Engineer: An arginine stands out on a sheet of otherwise mostly small or nonpolar side chains in our target, 3-hydroxyacyl-CoA dehydrogenase from Microbacterium.

The target sequence: MWDDDDRRRPVAALPDPEALIRNLARGILEVRAGVREPAQLARFLAQEPYRALVQRATQAAQARRRSGSAPVRPAISILSVRWTAPAADAIEAAVVVRPGDRIRAITMRLEAIGSRWRATDIVVI

The starting 80-residue minibinder: MDIEEIIERLERADPSELARALVEAARRYVKNGNGDPEERAEVLALVRMFYRQQIRNKRDDRRSRRIKSLLRQIAEYVER

The predicted pose of the binder on its target:
Amino acid sequence: MWDDDDRRRPVAALPDPEALIRNLARGILEVRAGVREPAQLARFLAQEPYRALVQRATQAAQARRRSGSAPVRPAISILSVRWTAPAADAIEAAVVVRPGDRIRAITMRLEAIGSRWRATDIVVI
Amino acid sequence: MDIEEIIERLERADPSELARALVEAARRYVKNGNGDPEERAEVLALVRMFYRQQIRNKRDDRRSRRIKSLLRQIAEYVER
Repeated sequence: MWDDDDRRRPVAALPDPEALIRNLARGILEVRAGVREPAQLARFLAQEPYRALVQRATQAAQARRRSGSAPVRPAISILSVRWTAPAADAIEAAVVVRPGDRIRAITMRLEAIGSRWRATDIVVI
Repeated sequence: MDIEEIIERLERADPSELARALVEAARRYVKNGNGDPEERAEVLALVRMFYRQQIRNKRDDRRSRRIKSLLRQIAEYVER
């Protein structure tokens, strides 16, 4: 029997957002490094962030070709994850990562679409 | 302006959990000598996250403008 409480859905009824945040952070960095296909992340991304990721990955691949470099799988450490739930159907997250020897940050907004989270905004700082 | 005053003004302007997180991160960065790259990245990420929430609220009132200004000042401080 369906739970028919349309008035709101608790965040806890959706998959653990921190696991998705961590997996997206790794996946995004791997796509940008040329060692993961963007399509592997497509089901977790809204159309606009997906298109932006593909565009950035293409630019990175072009830069590697100009410098004669091959894709290298980055050693990725996630140093911290912080997220808040500004609404029952929205998560905002900040991730500090080390892809290789440099520290960067990734921010994300996730929105509930059906029974799962999808990222609707992603910025790599 | 003194970074500690900017942080204190943000703390007073917004009692939210996100504001508290940013205040704590910024204070840690300052206490630890303004050089820790992990702490700098955390402050910048929290500033952007908070700024995005301010824009999404679609308010352009005095409080929102004050918070955005404080956020920019914190980002400028840690990017020096």

How do they meet?

Analyst: All structures and outcomes here are computed, not measured. The binder's third helix crosses the sheet, with its E42 pairing with that arginine, target R82. Each round is compared with the reference, the best design so far.

Engineer: Is A21E/E38K/L46Y expected to increase affinity?

Analyst: No change is expected, so the reference stays. K38 still rests on target L79 and Y46 adds target A94, but E42 loses its salt bridge to target R82.

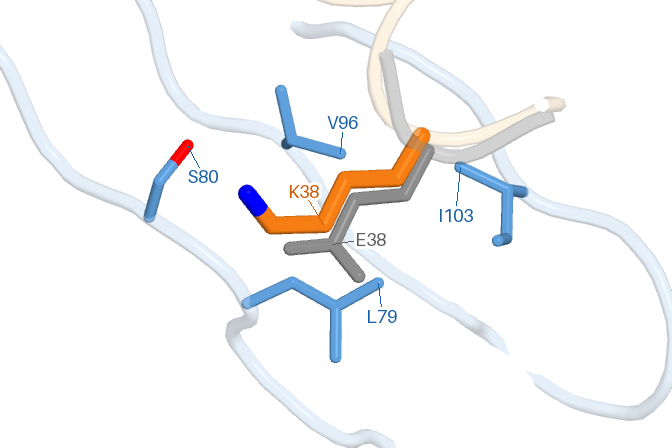
E38K near target L79, S80, V96 and I103, with the old side chain gray, the new orange and the target blue. Here and below, any dashes link polar atoms that lie close in one sampled model; a bond that most other predictions lack is treated as absent in the text.

Engineer: Would E42K/L46A/Q53R bind less well than the reference?

Analyst: No, about as well in the prediction, and it is not kept. Binder positions 42 and 46 release target R82, and 53 loses its hydrogen bond to target T84. The contacts don't explain this tolerance.

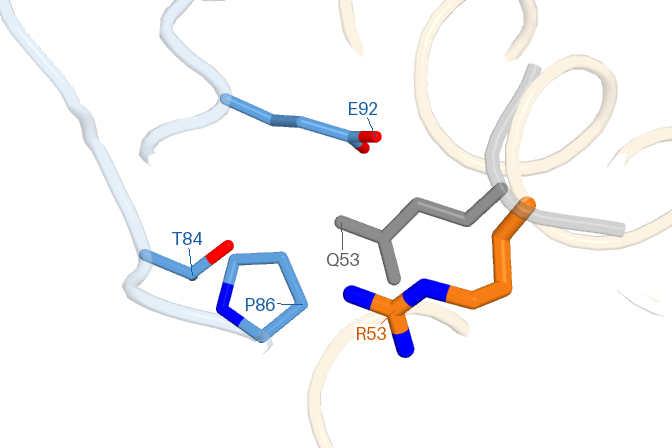
Q53R near target T84, P86 and E92.

Engineer: How does R48T affect the thermodynamic favourability of binding?

Analyst: It is predicted to go up, making this the reference. Threonine keeps arginine's contacts with target T107, V123 and I125, while binder R56 gains a salt bridge to target D121. This largely nonpolar patch may prefer a short, uncharged side chain.

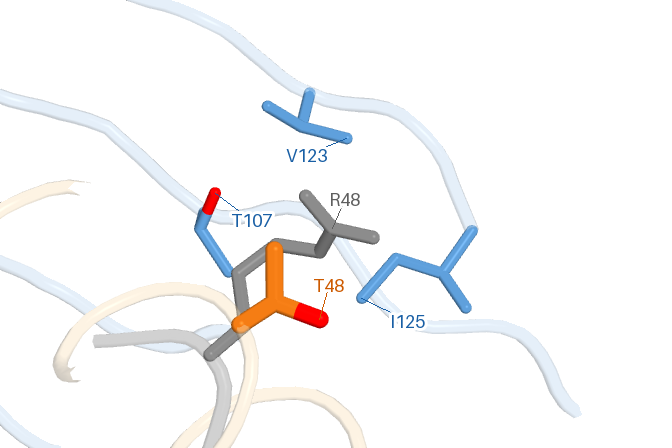
R48T near target T107, V123 and I125.

Engineer: True or false: A21V/P37N/R52Y and the reference bind about equally?

Analyst: False; predicted binding is far worse, with no reliable placement. Tyrosine cannot reproduce R52's salt bridge to target D121, though disturbing P37 against target I103 could also matter.

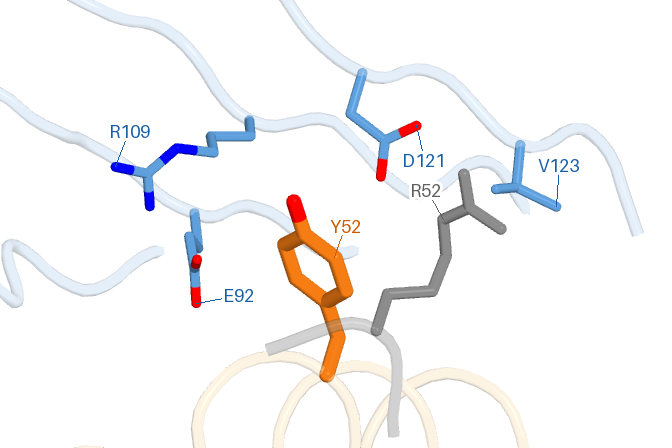
R52Y, overlaid on the earlier pose, near target E92, R109, D121 and V123.

Engineer: Good or bad for binding: L18G/E24K/E38D?

Analyst: Very bad, by prediction. K24 loses E24's salt bridge to target R82, and D38 leaves target L79 to pair with target R98. Glycine may also loosen the binder's second helix.

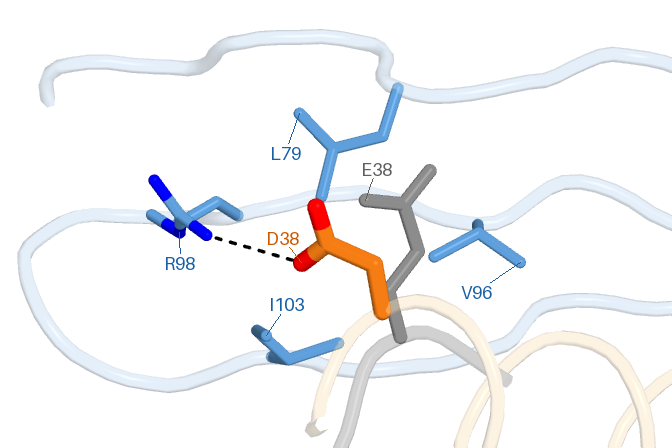
E38D near target L79 and R98.

Engineer: Is N34G/T48K/M49V expected to increase affinity?

Analyst: No; a large decrease is expected. V49 loses methionine's contacts with target A93 and A94, and K48 brings a long, charged side chain back beside target V123 and I125. Binder loop position 34 stays off the target.

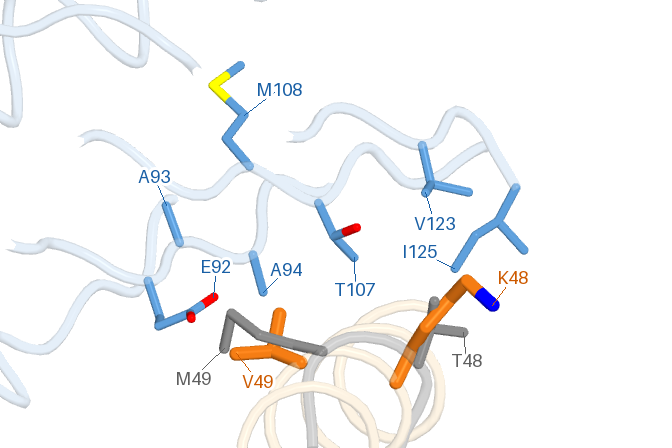
M49V and T48K near target A93, A94, V123 and I125.

Engineer: Would M49Q bind less well than the reference?

Analyst: Yes, far less well, as modelled. Glutamine hydrogen-bonds to the backbone of target A93 but gives up target A94 and T107. A long polar side chain seems a poor substitute for that packing.

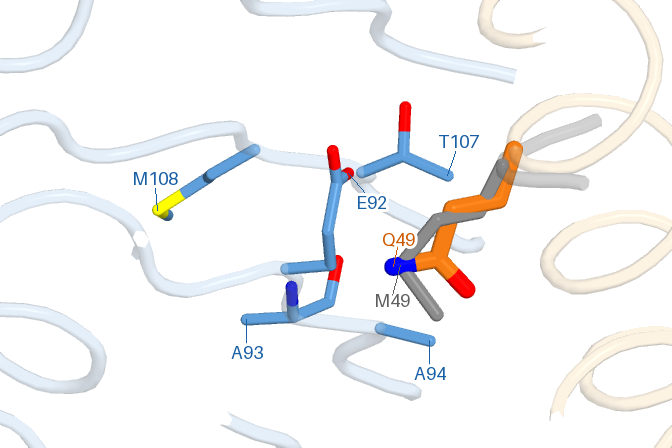
M49Q near target E92, A93, A94 and T107.

Engineer: What does A45R do to the favourability of binding?

Analyst: It is predicted to fall sharply, and no dependable arrangement emerges. A45 sits directly against target A94, probably leaving no room for arginine.

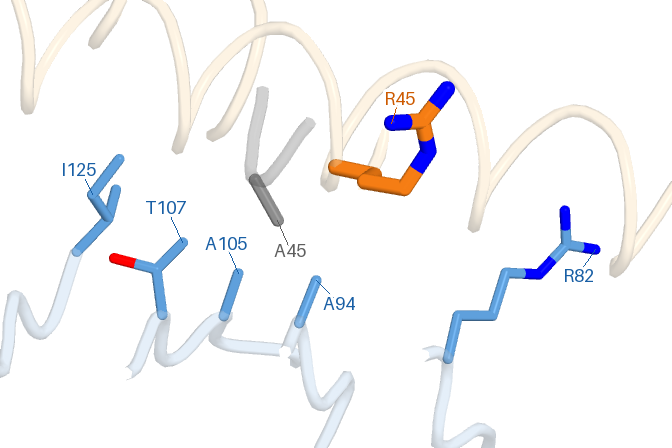
A45R near target A94, A105 and T107.

Engineer: Claim: T48E and the reference bind about equally. True or false?

Analyst: False; the variant is predicted to bind worse. Glutamate still touches target T107, V123 and I125, which again suggests that charge or length suits this patch poorly.

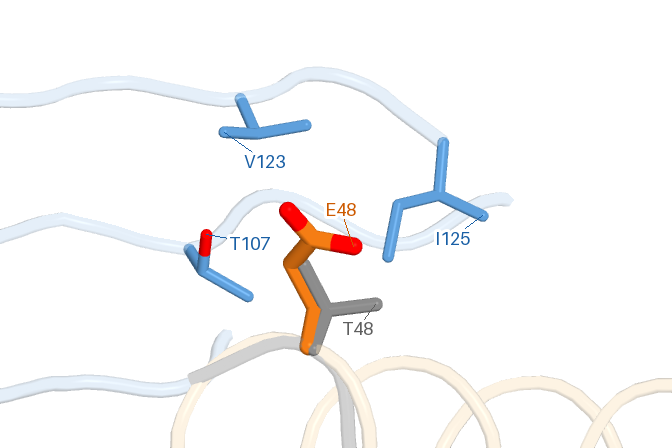
T48E near target T107, V123 and I125.

Engineer: Good or bad for binding: E38V/A45G/M49S?

Analyst: Good, by prediction, and all three replacements enter the reference. V38 offers target L79 a nonpolar partner, G45 only grazes the sheet, and S49 hydrogen-bonds to target E92 while keeping target T107. Smaller residues may let the helix settle, though none can be credited alone.

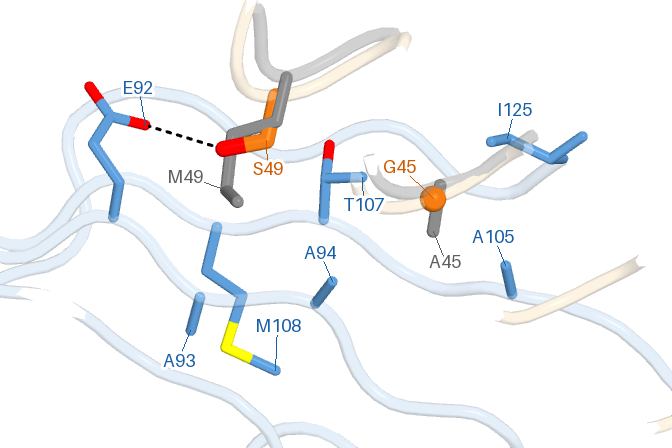
M49S and A45G near target E92, A94 and T107.

Engineer: Is E24R/V38S/A41D expected to raise affinity?

Analyst: No; a steep drop is expected, and the binder's position becomes uncertain. Plausibly R24 repels target R82, formerly E24's partner, while S38 and D41 are too polar for target L79 and V96.

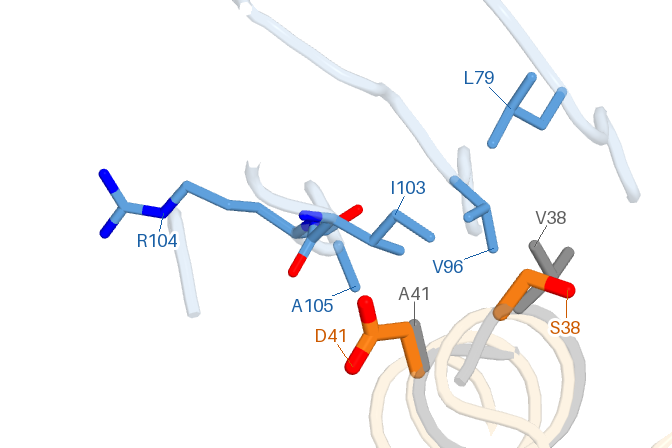
A41D and V38S, overlaid on the earlier pose, near target L79, V96 and I103.

Engineer: Would L18M/A21F/G35T bind less well than the reference?

Analyst: No, it is predicted to bind better and becomes the reference. M18 lies against target T84 and E92, and F21 against target R82, where their predecessors hardly reached. T35 makes no lasting contact, so the gain probably comes from the second helix; aromatic rings often sit well against arginine.

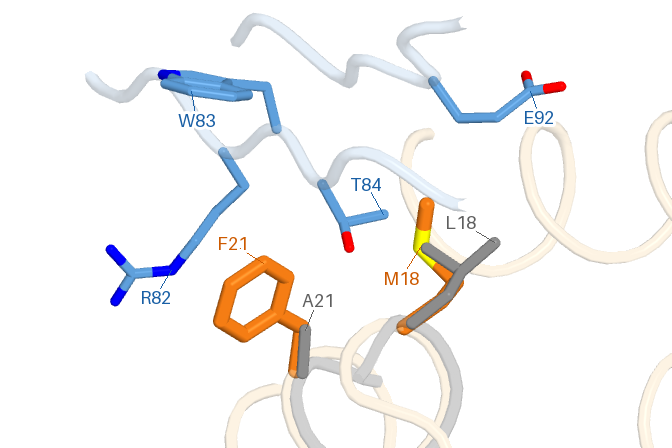
L18M and A21F near target R82, T84 and E92.

Engineer: How is the favourability of binding affected by M18D/F21Y/V38I?

Analyst: It goes far down in the prediction. D18 pairs with target R82 but leaves target E92, and binder E17 loses target T84. Yet Y21 keeps its contact and I38 adds target I103, so the contacts explain the fall only partly.

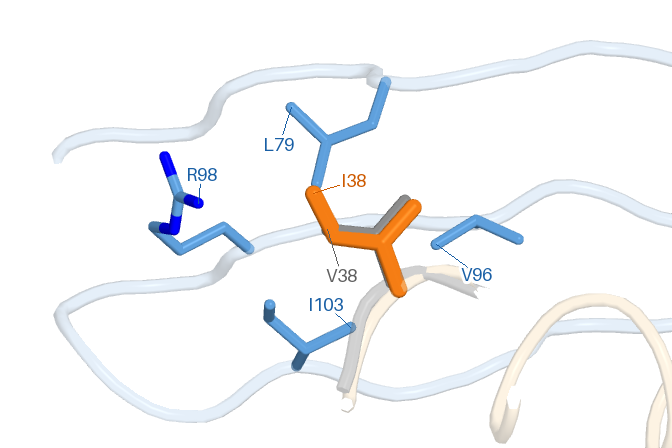
V38I near target L79 and I103.

Engineer: True or false: S49V/R52T/R56M binds about as well as the reference?

Analyst: False; modelled binding is far worse. Removing both arginines removes their salt bridges to target D121 and R56's to target E92. V49's added packing on target E92 and A94 apparently cannot compensate.

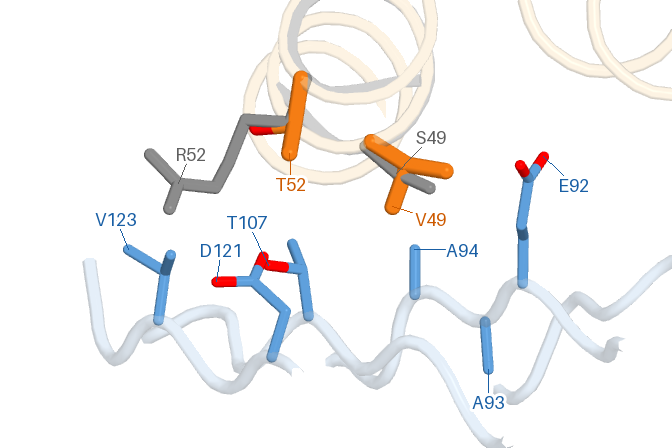
S49V and R52T near target E92, A94, T107 and D121.

Engineer: Good or bad for binding: M18K/E42K/L46F?

Analyst: Very bad, as computed. K18 gains a salt bridge to target E92, but K42 puts positive charge beside target R82, and F46 loses leucine's contact with that arginine. Repulsion may contribute, although E42K was tolerated in an earlier combination.

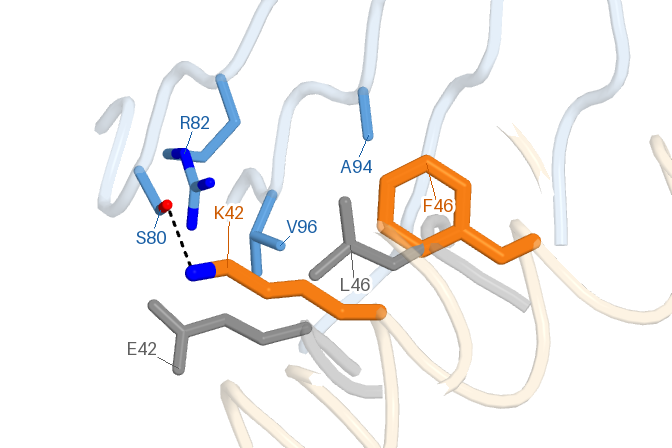
E42K and L46F near target S80, R82, A94 and V96.

Engineer: Is L46W/R52K/R56G expected to increase affinity?

Analyst: No; a decrease is expected. W46 covers more of the sheet and K52 still pairs with target D121, but G56 forfeits the bridges to target E92 and D121. That loss may outweigh the extra packing.

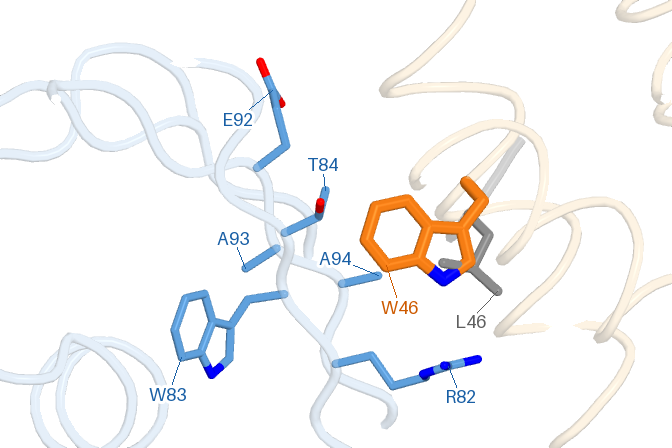
L46W near target R82, T84, E92 and A94.

Engineer: Would F21N/A41P/E42A bind less well than the reference?

Analyst: Yes, less well, by prediction. N21 only brushes target R82, A42 loosens from target V96, and P41 shifts to target I103 and R104. Proline may also distort the helix.

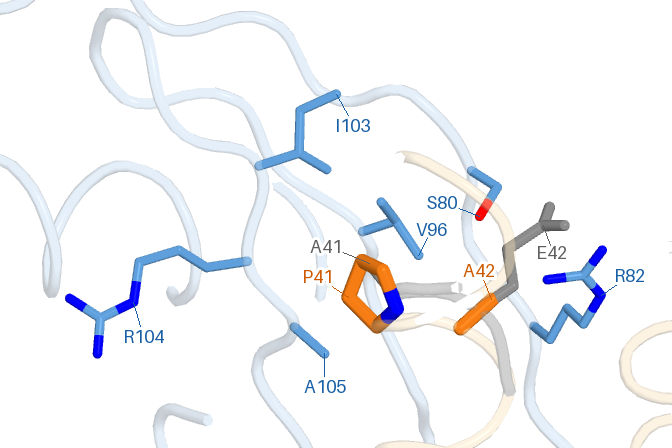
A41P and E42A near target V96, I103 and R104.

Engineer: How does Q53H affect the favourability of binding?

Analyst: It is predicted to be essentially unaffected, so the reference stays. Histidine adds a hydrogen bond to target E92 and reaches target P86 in a loop, with no evident benefit.

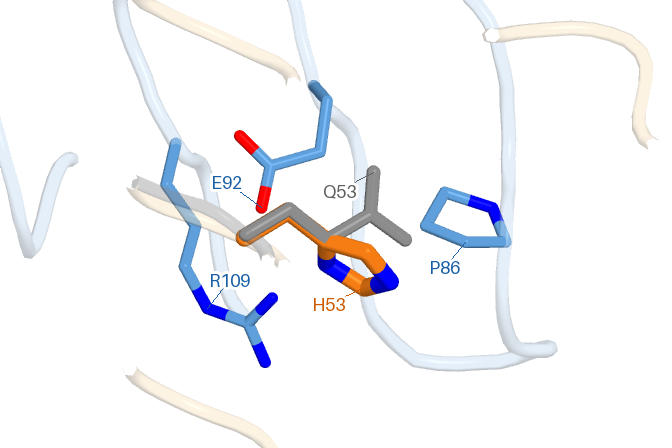
Q53H near target P86, E92 and R109.

Engineer: Which design comes out best?

Analyst: The one combining R48T, E38V/A45G/M49S and L18M/A21F/G35T. It is predicted to bind far better than the start, with a confidently modelled interface.

Its sequence: MDIEEIIERLERADPSEMARFLVEAARRYVKNGNTDPVERAEVLGLVTSFYRQQIRNKRDDRRSRRIKSLLRQIAEYVER

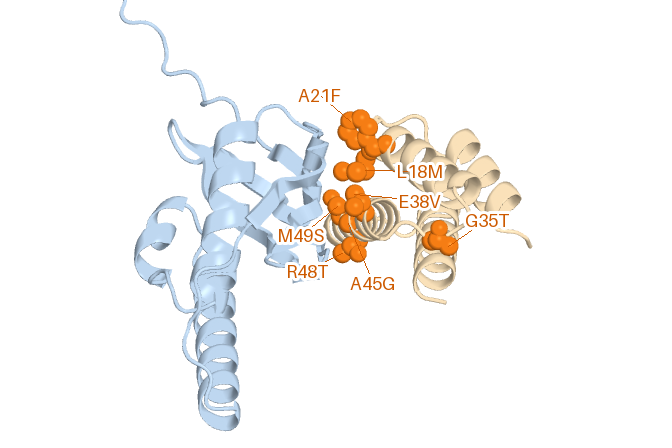
The final complex, target pale blue and binder pale orange, with side chains that differ from the start as orange spheres.

Engineer: What does this target want from a binder?

Analyst: The predictions favor a helix with small residues facing the sheet: A41 on target V96, G45 over target A94, T48 on target T107 and I125, and S49 alongside. At one end, nonpolar P37 and V38 meet target I103 and L79. At the other, R52 and R56 supply positive charge for target D121, with R56 also reaching target E92. From the second helix, M18 covers target T84 and E92, and F21 joins L46 around target R82.

They disfavor arginine at binder position 45, long charged residues at 48 and glutamine at 49, each shown by a single replacement. Less certainly, since the replacements come in groups, they argue against charge at 18, aspartate or proline at 41, positive charge at 24, and losing the salt bridges from 52 and 56.